Q: A lone tryptophan sits in the largely helical binding site of this target, a gene transfer agent family protein from Alphaproteobacteria. The target sequence is: MLLGDIIAHLDDEAVAAEALVQLDDLVLLGRVRDASSQAGVAPGAFAARAVRLFSDGAADEDWITMLGIMGQSAEPGLACLRRMVEFALRPPERSQTCEHGH

The binder is a 123-residue nanobody that starts as: EVQLVESGGGLVQAGGSLRLFCAASGFTSDNHTDAWLRQAPGKRREWVATIASKGMLFYADSVKDRFTISRDNAKNTVSLQMNSLKPEDTAIYFCARLEELDVGGETRYYTYWGQGTQVTVSS

Computed backbone of the complex, before any changes:
Amino acid sequence: MLLGDIIAHLDDEAVAAEALVQLDDLVLLGRVRDASSQAGVAPGAFAARAVRLFSDGAADEDWITMLGIMGQSAEPGLACLRRMVEFALRPPERSQTCEHGH
Amino acid sequence: EVQLVESGGGLVQAGGSLRLFCAASGFTSDNHTDAWLRQAPGKRREWVATIASKGMLFYADSVKDRFTISRDNAKNTVSLQMNSLKPEDTAIYFCARLEELDVGGETRYYTYWGQGTQVTVSS
Repeated sequence: MLLGDIIAHLDDEAVAAEALVQLDDLVLLGRVRDASSQAGVAPGAFAARAVRLFSDGAADEDWITMLGIMGQSAEPGLACLRRMVEFALRPPERSQTCEHGH
Repeated sequence: EVQLVESGGGLVQAGGSLRLFCAASGFTSDNHTDAWLRQAPGKRREWVATIASKGMLFYADSVKDRFTISRDNAKNTVSLQMNSLKPEDTAIYFCARLEELDVGGETRYYTYWGQGTQVTVSS
């Protein structure tokens, strides 16, 4: 399975919006709707941006954890989106973030 | 004490092959995800390949069809077969293991790292 194919697919706003609905997670969707409203964009656009932000900025441990979760999931693409959206919703100074350095 | 130790690095000409090994010791769970990452001089470390706990395989686009990750649970080793090597594959290669722990009713993920093994691909 190519991770790049999954990420490229989710970079489409319409695809990302449909995937958000398919997650069937009302708490997460509510968080996404709140964050997207504050940013002045649709929830699908927020989700597609989250995919890009993860791809450009996630630490090594975030990547390894996401792939581990995806490898246990019946729907790896949805698990990927959930993790990337959760990353985008994190405060910049969360405790339990891995330390800098690699 | 848990430990990951990489081996198999070295100097190889472009187009050649090399096999890396990662020996794991002290881990008690069979439910783990293993990965290889690499860091070229002056660059961020980047993810290369992952083998998940149930055996699903993931590869970075830059190494697809050239690299193969595998795991031997009986020997507690993870391997990376690298074929058709290019100078841009020159890097320190690290193995990493992800474990899932239930801490205080919460699921937590911990990543353990080896010290790395140097791969140098000459043109």

How do they meet?

A: The structures and outcomes here are all computed predictions, with no binding measurements behind them. Numbering is sequential along each chain, with no antibody scheme. The binder's framework residues L37 and W113 cover target D60 and I64, and its R45 forms a salt bridge with target D60. CDR2 lies over target L67 and G71, while CDR3 reaches target E61 and T65.

Q: Does the binder mutation L57I, in CDR2, improve binding?

A: Yes, predicted binding improves, and this variant becomes the parent, the design that mutations are made on and judged against. Leucine and isoleucine both only graze target M1, but nearby binder Y59 gains a backbone-to-backbone hydrogen bond with that methionine. Beta-branched isoleucine favors an extended strand, which may align this stretch with the target's N-terminus.

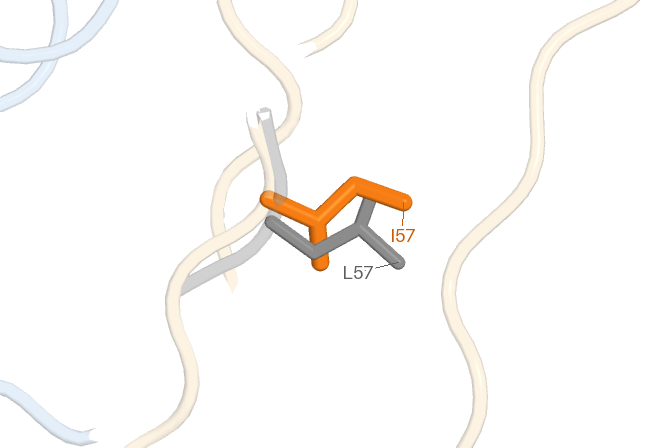
Binder mutation L57I, with the old side chain gray and the new one orange; target residues, blue in other close-ups, are too distant to appear. The close-ups each come from a single predicted structure, whose polar contacts are dashed; the text goes by what most predictions agree on, which may be fewer bonds.

Q: True or false: M56K in CDR2, with Y110K and T111Y in CDR3, would cost some binding.

A: False; the model has it gaining binding, and all three enter the parent. Binder K56 keeps methionine's contact with target G71 but gives up target P76. Position 110 has no lasting contact either way. Binder Y111 rests on target E61, as threonine does, and its longer reach adds a hydrogen bond to target T65.

Elsewhere, binder W47 picks up the tryptophan, target W63, and binder F58 picks up target I6. Binder L98, Y109 and W113 lose their packing against target T65, I69 and E61, respectively. The new hydrogen bond could be helping, but this round cannot divide the credit.

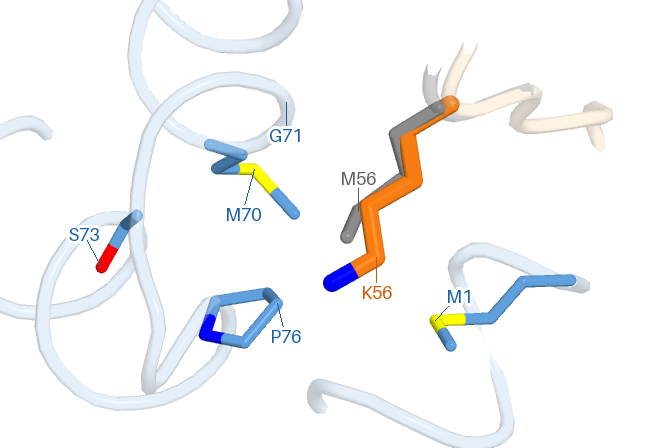
Binder mutation M56K beside target M1, M70, G71, S73 and P76.

Q: Does a variant with K56I, F58Y and Y109H bind more tightly than the parent?

A: No; predicted binding is far weaker, so the parent stays. In the parent, K56 touches target G71, Y109 in CDR3 touches target T65, and F58 nestles among target M1, I6, L67, M70 and G71. The variant cannot be placed reliably on the target. A hydroxyl may be unwelcome in that greasy patch, though either of the other mutations could be responsible.

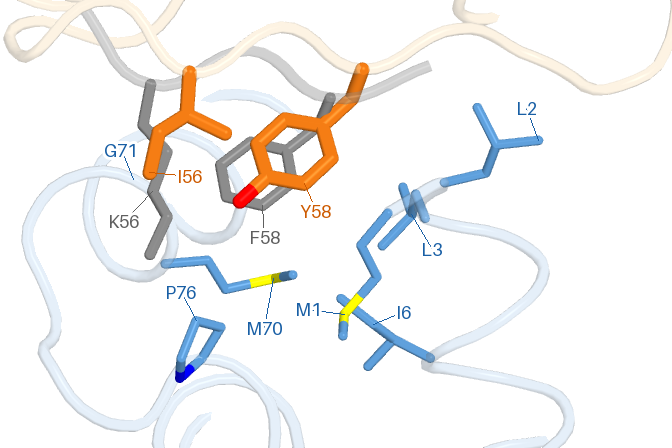
Binder mutations F58Y and K56I, with target residues including M1, I6, M70, G71 and P76.

Q: Does Y111F improve complementarity at the interface?

A: No, computed binding worsens sharply, and tyrosine is kept. Phenylalanine retains the ring that lies against target E61 in the parent, but lacks the hydroxyl for bonding to target T65. No dependable arrangement of the complex emerges. Since only the hydroxyl is removed, that polar link probably matters.

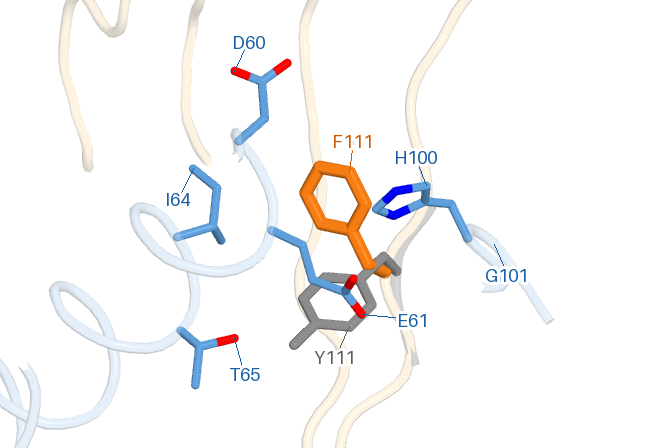
Binder mutation Y111F with target D60, E61, I64, T65, H100 and G101.

Q: So if I introduce K110S, does binding go down?

A: Yes, it drops steeply in the prediction, so lysine stays. Neither side chain holds a steady contact with the target from this CDR3 position. Over in the framework, binder R44 loses its hydrogen bond to the backbone of target A58, but the contacts do not really explain so large a fall.

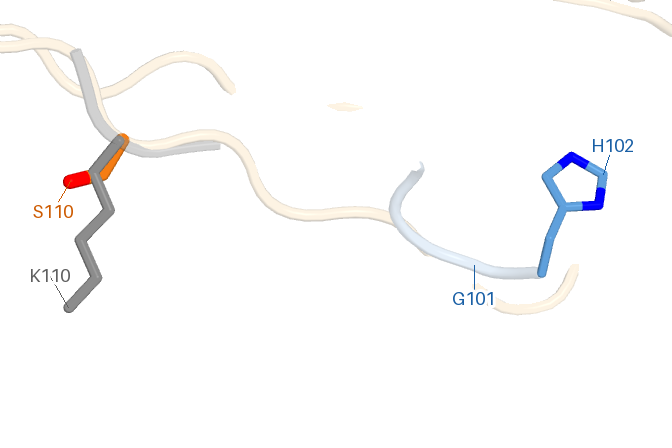
Binder mutation K110S near target G101 and H102.

Q: Does T50Y, in CDR2, improve binding?

A: No, it is predicted to make binding much worse, and it is dropped. The parent's small threonine sits against target L67, whereas the tyrosine variant finds no convincing fit. There may be too little room for a ring against this face of the helix.

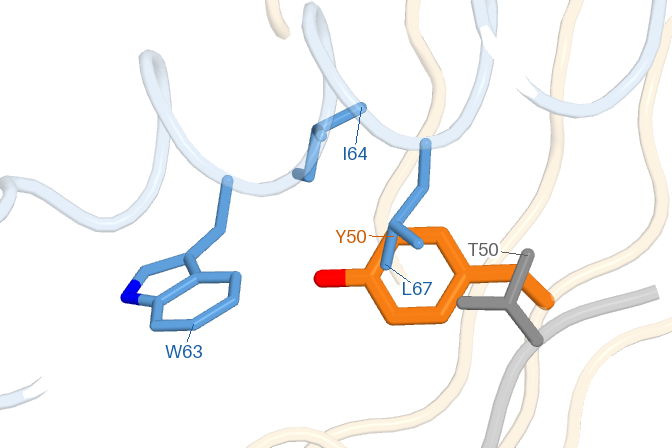
Binder mutation T50Y facing target W63, I64 and L67.

Q: True or false: combining L98V, E100K and Y111L in CDR3 would cost binding.

A: True, a great deal of modelled binding is lost, and none is kept. In the parent, L98 leans on target I64, E100 hydrogen-bonds to target Q72, and Y111 engages target E61 and T65. The mutations shorten the first, reverse the charge of the second and strip the third of its ring and hydroxyl. Any of these might hurt, and the variant's placement is too uncertain to read new contacts.

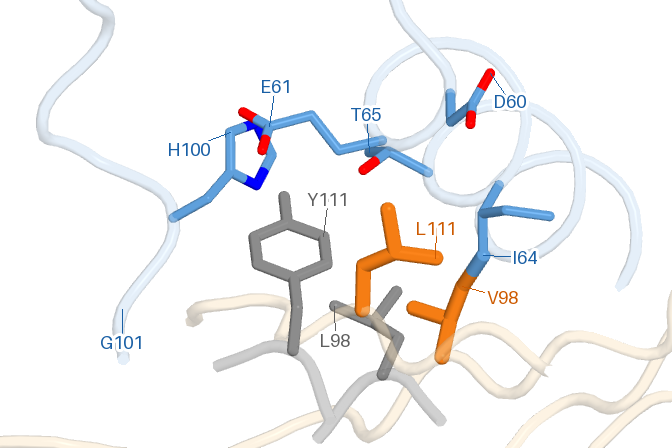
Binder mutations Y111L and L98V, with target residues including D60, E61, I64 and T65.

Q: Back in CDR2, does the Y59T variant bind more tightly than the parent?

A: No; binding is expected to be much weaker, so Y59 remains. In the current parent its backbone hydrogen-bonds to the backbones of target M1 and L3. Threonine keeps only the bond to target M1. Although these are main-chain bonds, the aromatic ring may help hold the strand where they can form.

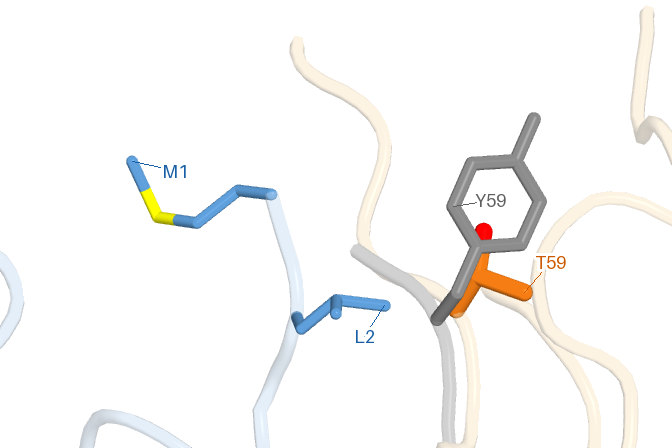
Binder mutation Y59T next to target M1 and L2.

Q: Does Y111N make the two surfaces a better match?

A: No, predicted binding worsens greatly, and the parent stands. Asparagine can form hydrogen bonds, but the model gives this variant no trustworthy position on the target. The side chain is probably too short to lie along target E61 and reach target T65 as tyrosine does.

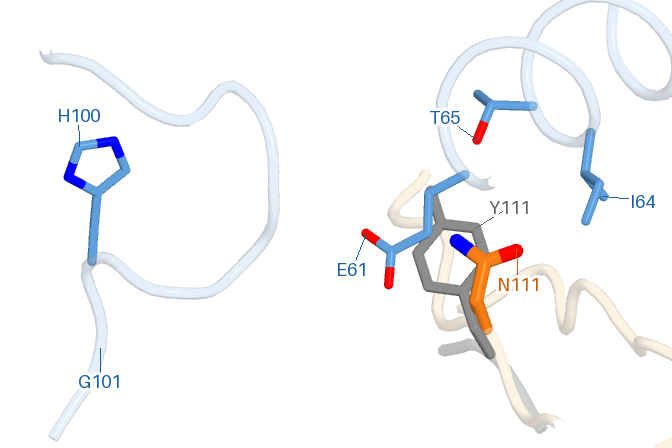
Binder mutation Y111N with target E61, I64, T65, H100 and G101.

Q: I'm curious whether H32I, in CDR1, leaves the target bound more firmly.

A: Yes, more firmly by the prediction, and I32 joins the parent. Neither histidine nor isoleucine makes a persistent contact with the target, so the contacts leave the gain unexplained. An effect on the loop's own shape or packing is possible.

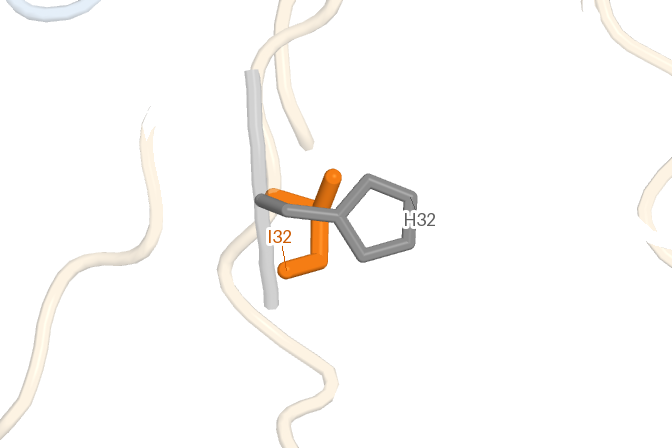
Binder mutation H32I, with no target residue near enough to draw.

Q: If I now introduce Y111T, restoring the starting residue, does binding go down?

A: Yes, computed binding falls a long way, and Y111 is retained. Threonine still touches target E61, but the hydrogen bond to target T65 disappears. Binder L98 and Y109 regain target T65 and I69, and binder S53 forms a hydrogen bond to target Q72. Meanwhile, binder W47 leaves target W63, and binder F58 leaves target P76, which it reaches in this parent. This round isolates position 111 and suggests that tyrosine affects how the whole binder sits.

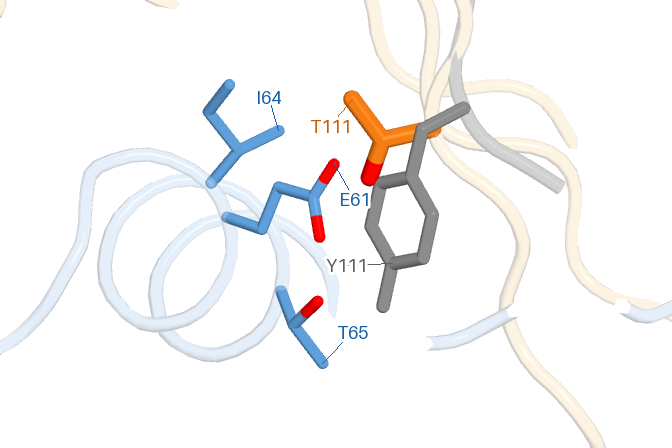
Binder mutation Y111T against target E61, I64 and T65.

Q: Do K56M, V103I and Y111T together improve binding?

A: No, they make predicted binding far worse, and the set is discarded. Methionine at binder position 56 adds target P76 to the contact with target G71, while position 103 in CDR3 has no regular partner before or after. Threonine again forfeits the bond to target T65. Binder L98 and Y109 recover their earlier packing, but binder W47 loses target W63, and binder F58 loses target I6 and P76. Y111T alone is very damaging, so we learn little about its companions.

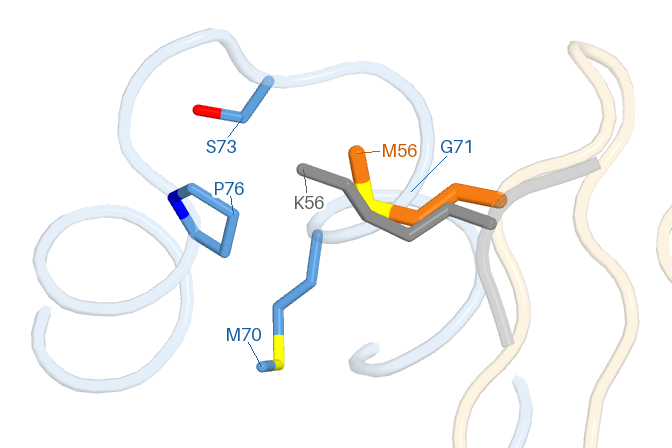
Binder mutation K56M beside target M70, G71, S73 and P76.

Q: True or false: A35S in CDR1, with S53I and Y59F in CDR2, would cost binding.

A: False; modelled binding is about the same, and without a gain the parent is unchanged. Binder position 35 just brushes target I64 as either residue. Binder I53 settles against target Q72, which serine hardly reaches. Binder F59 preserves the backbone bonds to target M1 and L3, which suggests that the ring matters more than the hydroxyl here, although the mutations could be offsetting one another.

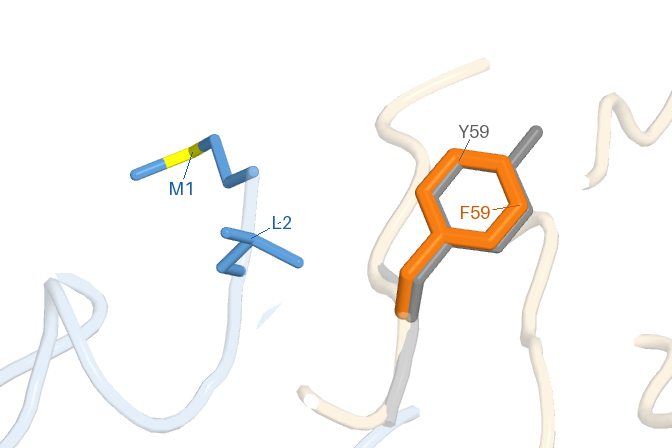
Binder mutation Y59F next to target M1 and L2.

Q: Do I57L, F58W and Y59L improve complementarity along CDR2?

A: No, binding worsens severely in the model, and none carries forward. The parent's I57 has a backbone hydrogen bond to target M1, which leucine reduces to a glancing touch. Binder L59 loses the bonds to target M1 and L3. The larger W58 gains target L3 and a hydrogen bond to the backbone of target L67, but gives up target G71.

Binder A35 also gains packing on target I64, while binder W47 and E100 lose target W63 and Q72. The lost backbone pairing plausibly outweighs the additions, but no single mutation can be blamed.

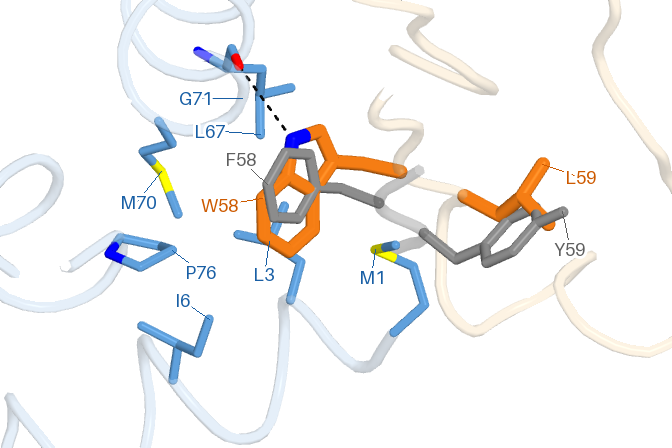
Binder mutations F58W and Y59L among target M1, L3, I6, L67, M70, G71 and P76.

Q: Does the Y111R variant bind more tightly than the parent?

A: No; its predicted binding is far weaker, and tyrosine stays. Arginine might look like a partner for the acidic target E61, yet no credible complex results. A flexible, charged chain apparently cannot replace a rigid ring that lies on that glutamate and presents a hydroxyl to target T65.

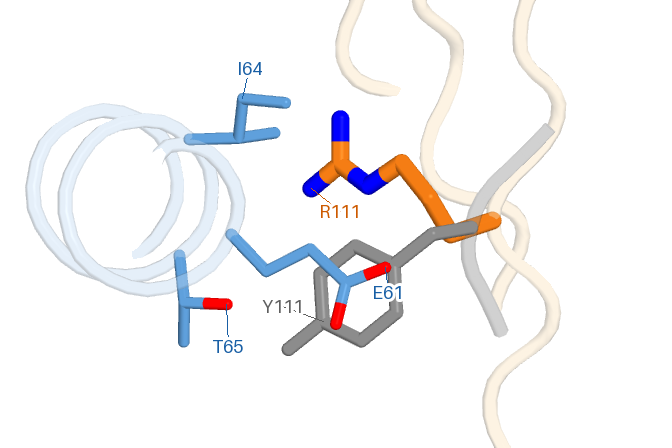
Binder mutation Y111R, laid onto the parent's pose, with target E61, I64 and T65.

Q: Does K56W improve the fit to the target?

A: No, computed binding is much worse, and lysine is kept. Tryptophan maintains the contact with target G71 and adds target M1, but binder F58 loses target P76. The bulky ring may disturb how its neighbor sits in the hydrophobic patch.

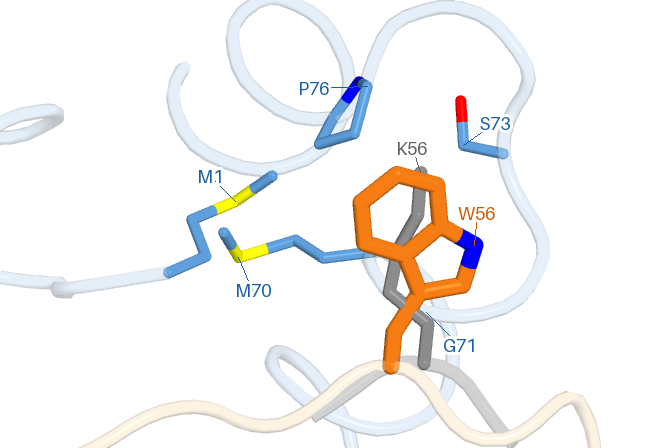
Binder mutation K56W with target M1, M70, G71, S73 and P76.

Q: Which design comes out best overall?

A: The one carrying L57I, M56K, Y110K, T111Y and H32I. It is predicted to bind far better than the start, and its interface is modelled with confidence. Its sequence is: EVQLVESGGGLVQAGGSLRLFCAASGFTSDNITDAWLRQAPGKRREWVATIASKGKIFYADSVKDRFTISRDNAKNTVSLQMNSLKPEDTAIYFCARLEELDVGGETRYKYYWGQGTQVTVSS

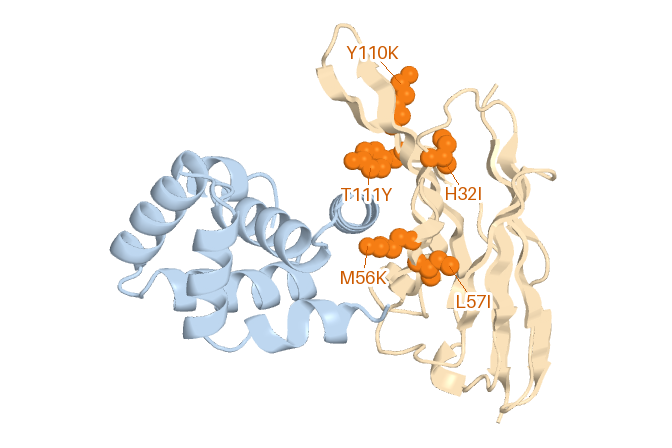
The whole final complex, with the target pale blue, the binder pale orange and the side chains that differ from the start as orange spheres.

Q: What does this target want from a binder?

A: The predictions favor hydrophobic cover for its helical face, with polar links around it. Binder L37, L98 and W113 cover target I64, binder W47 meets target L3, W63 and L67, and binder F58 fills the patch around target I6 and M70. Binder R45 pairs with target D60, and binder E100 bonds to target Q72. The framework's role is read from contacts alone, since no round mutates it.

The clearest preference is tyrosine at binder position 111, offering both a ring for target E61 and a hydroxyl for target T65. The predictions also favor backbone pairing with the target's N-terminus, supported by isoleucine at binder position 57 and an aromatic residue at 59. They prefer isoleucine to histidine at 32 and lysine to serine at 110, even without steady target contacts. They argue against large rings at binder positions 50 and 56, against losing the ring at 59, and against trading Y111 for a side chain that is only aromatic, only polar or positively charged.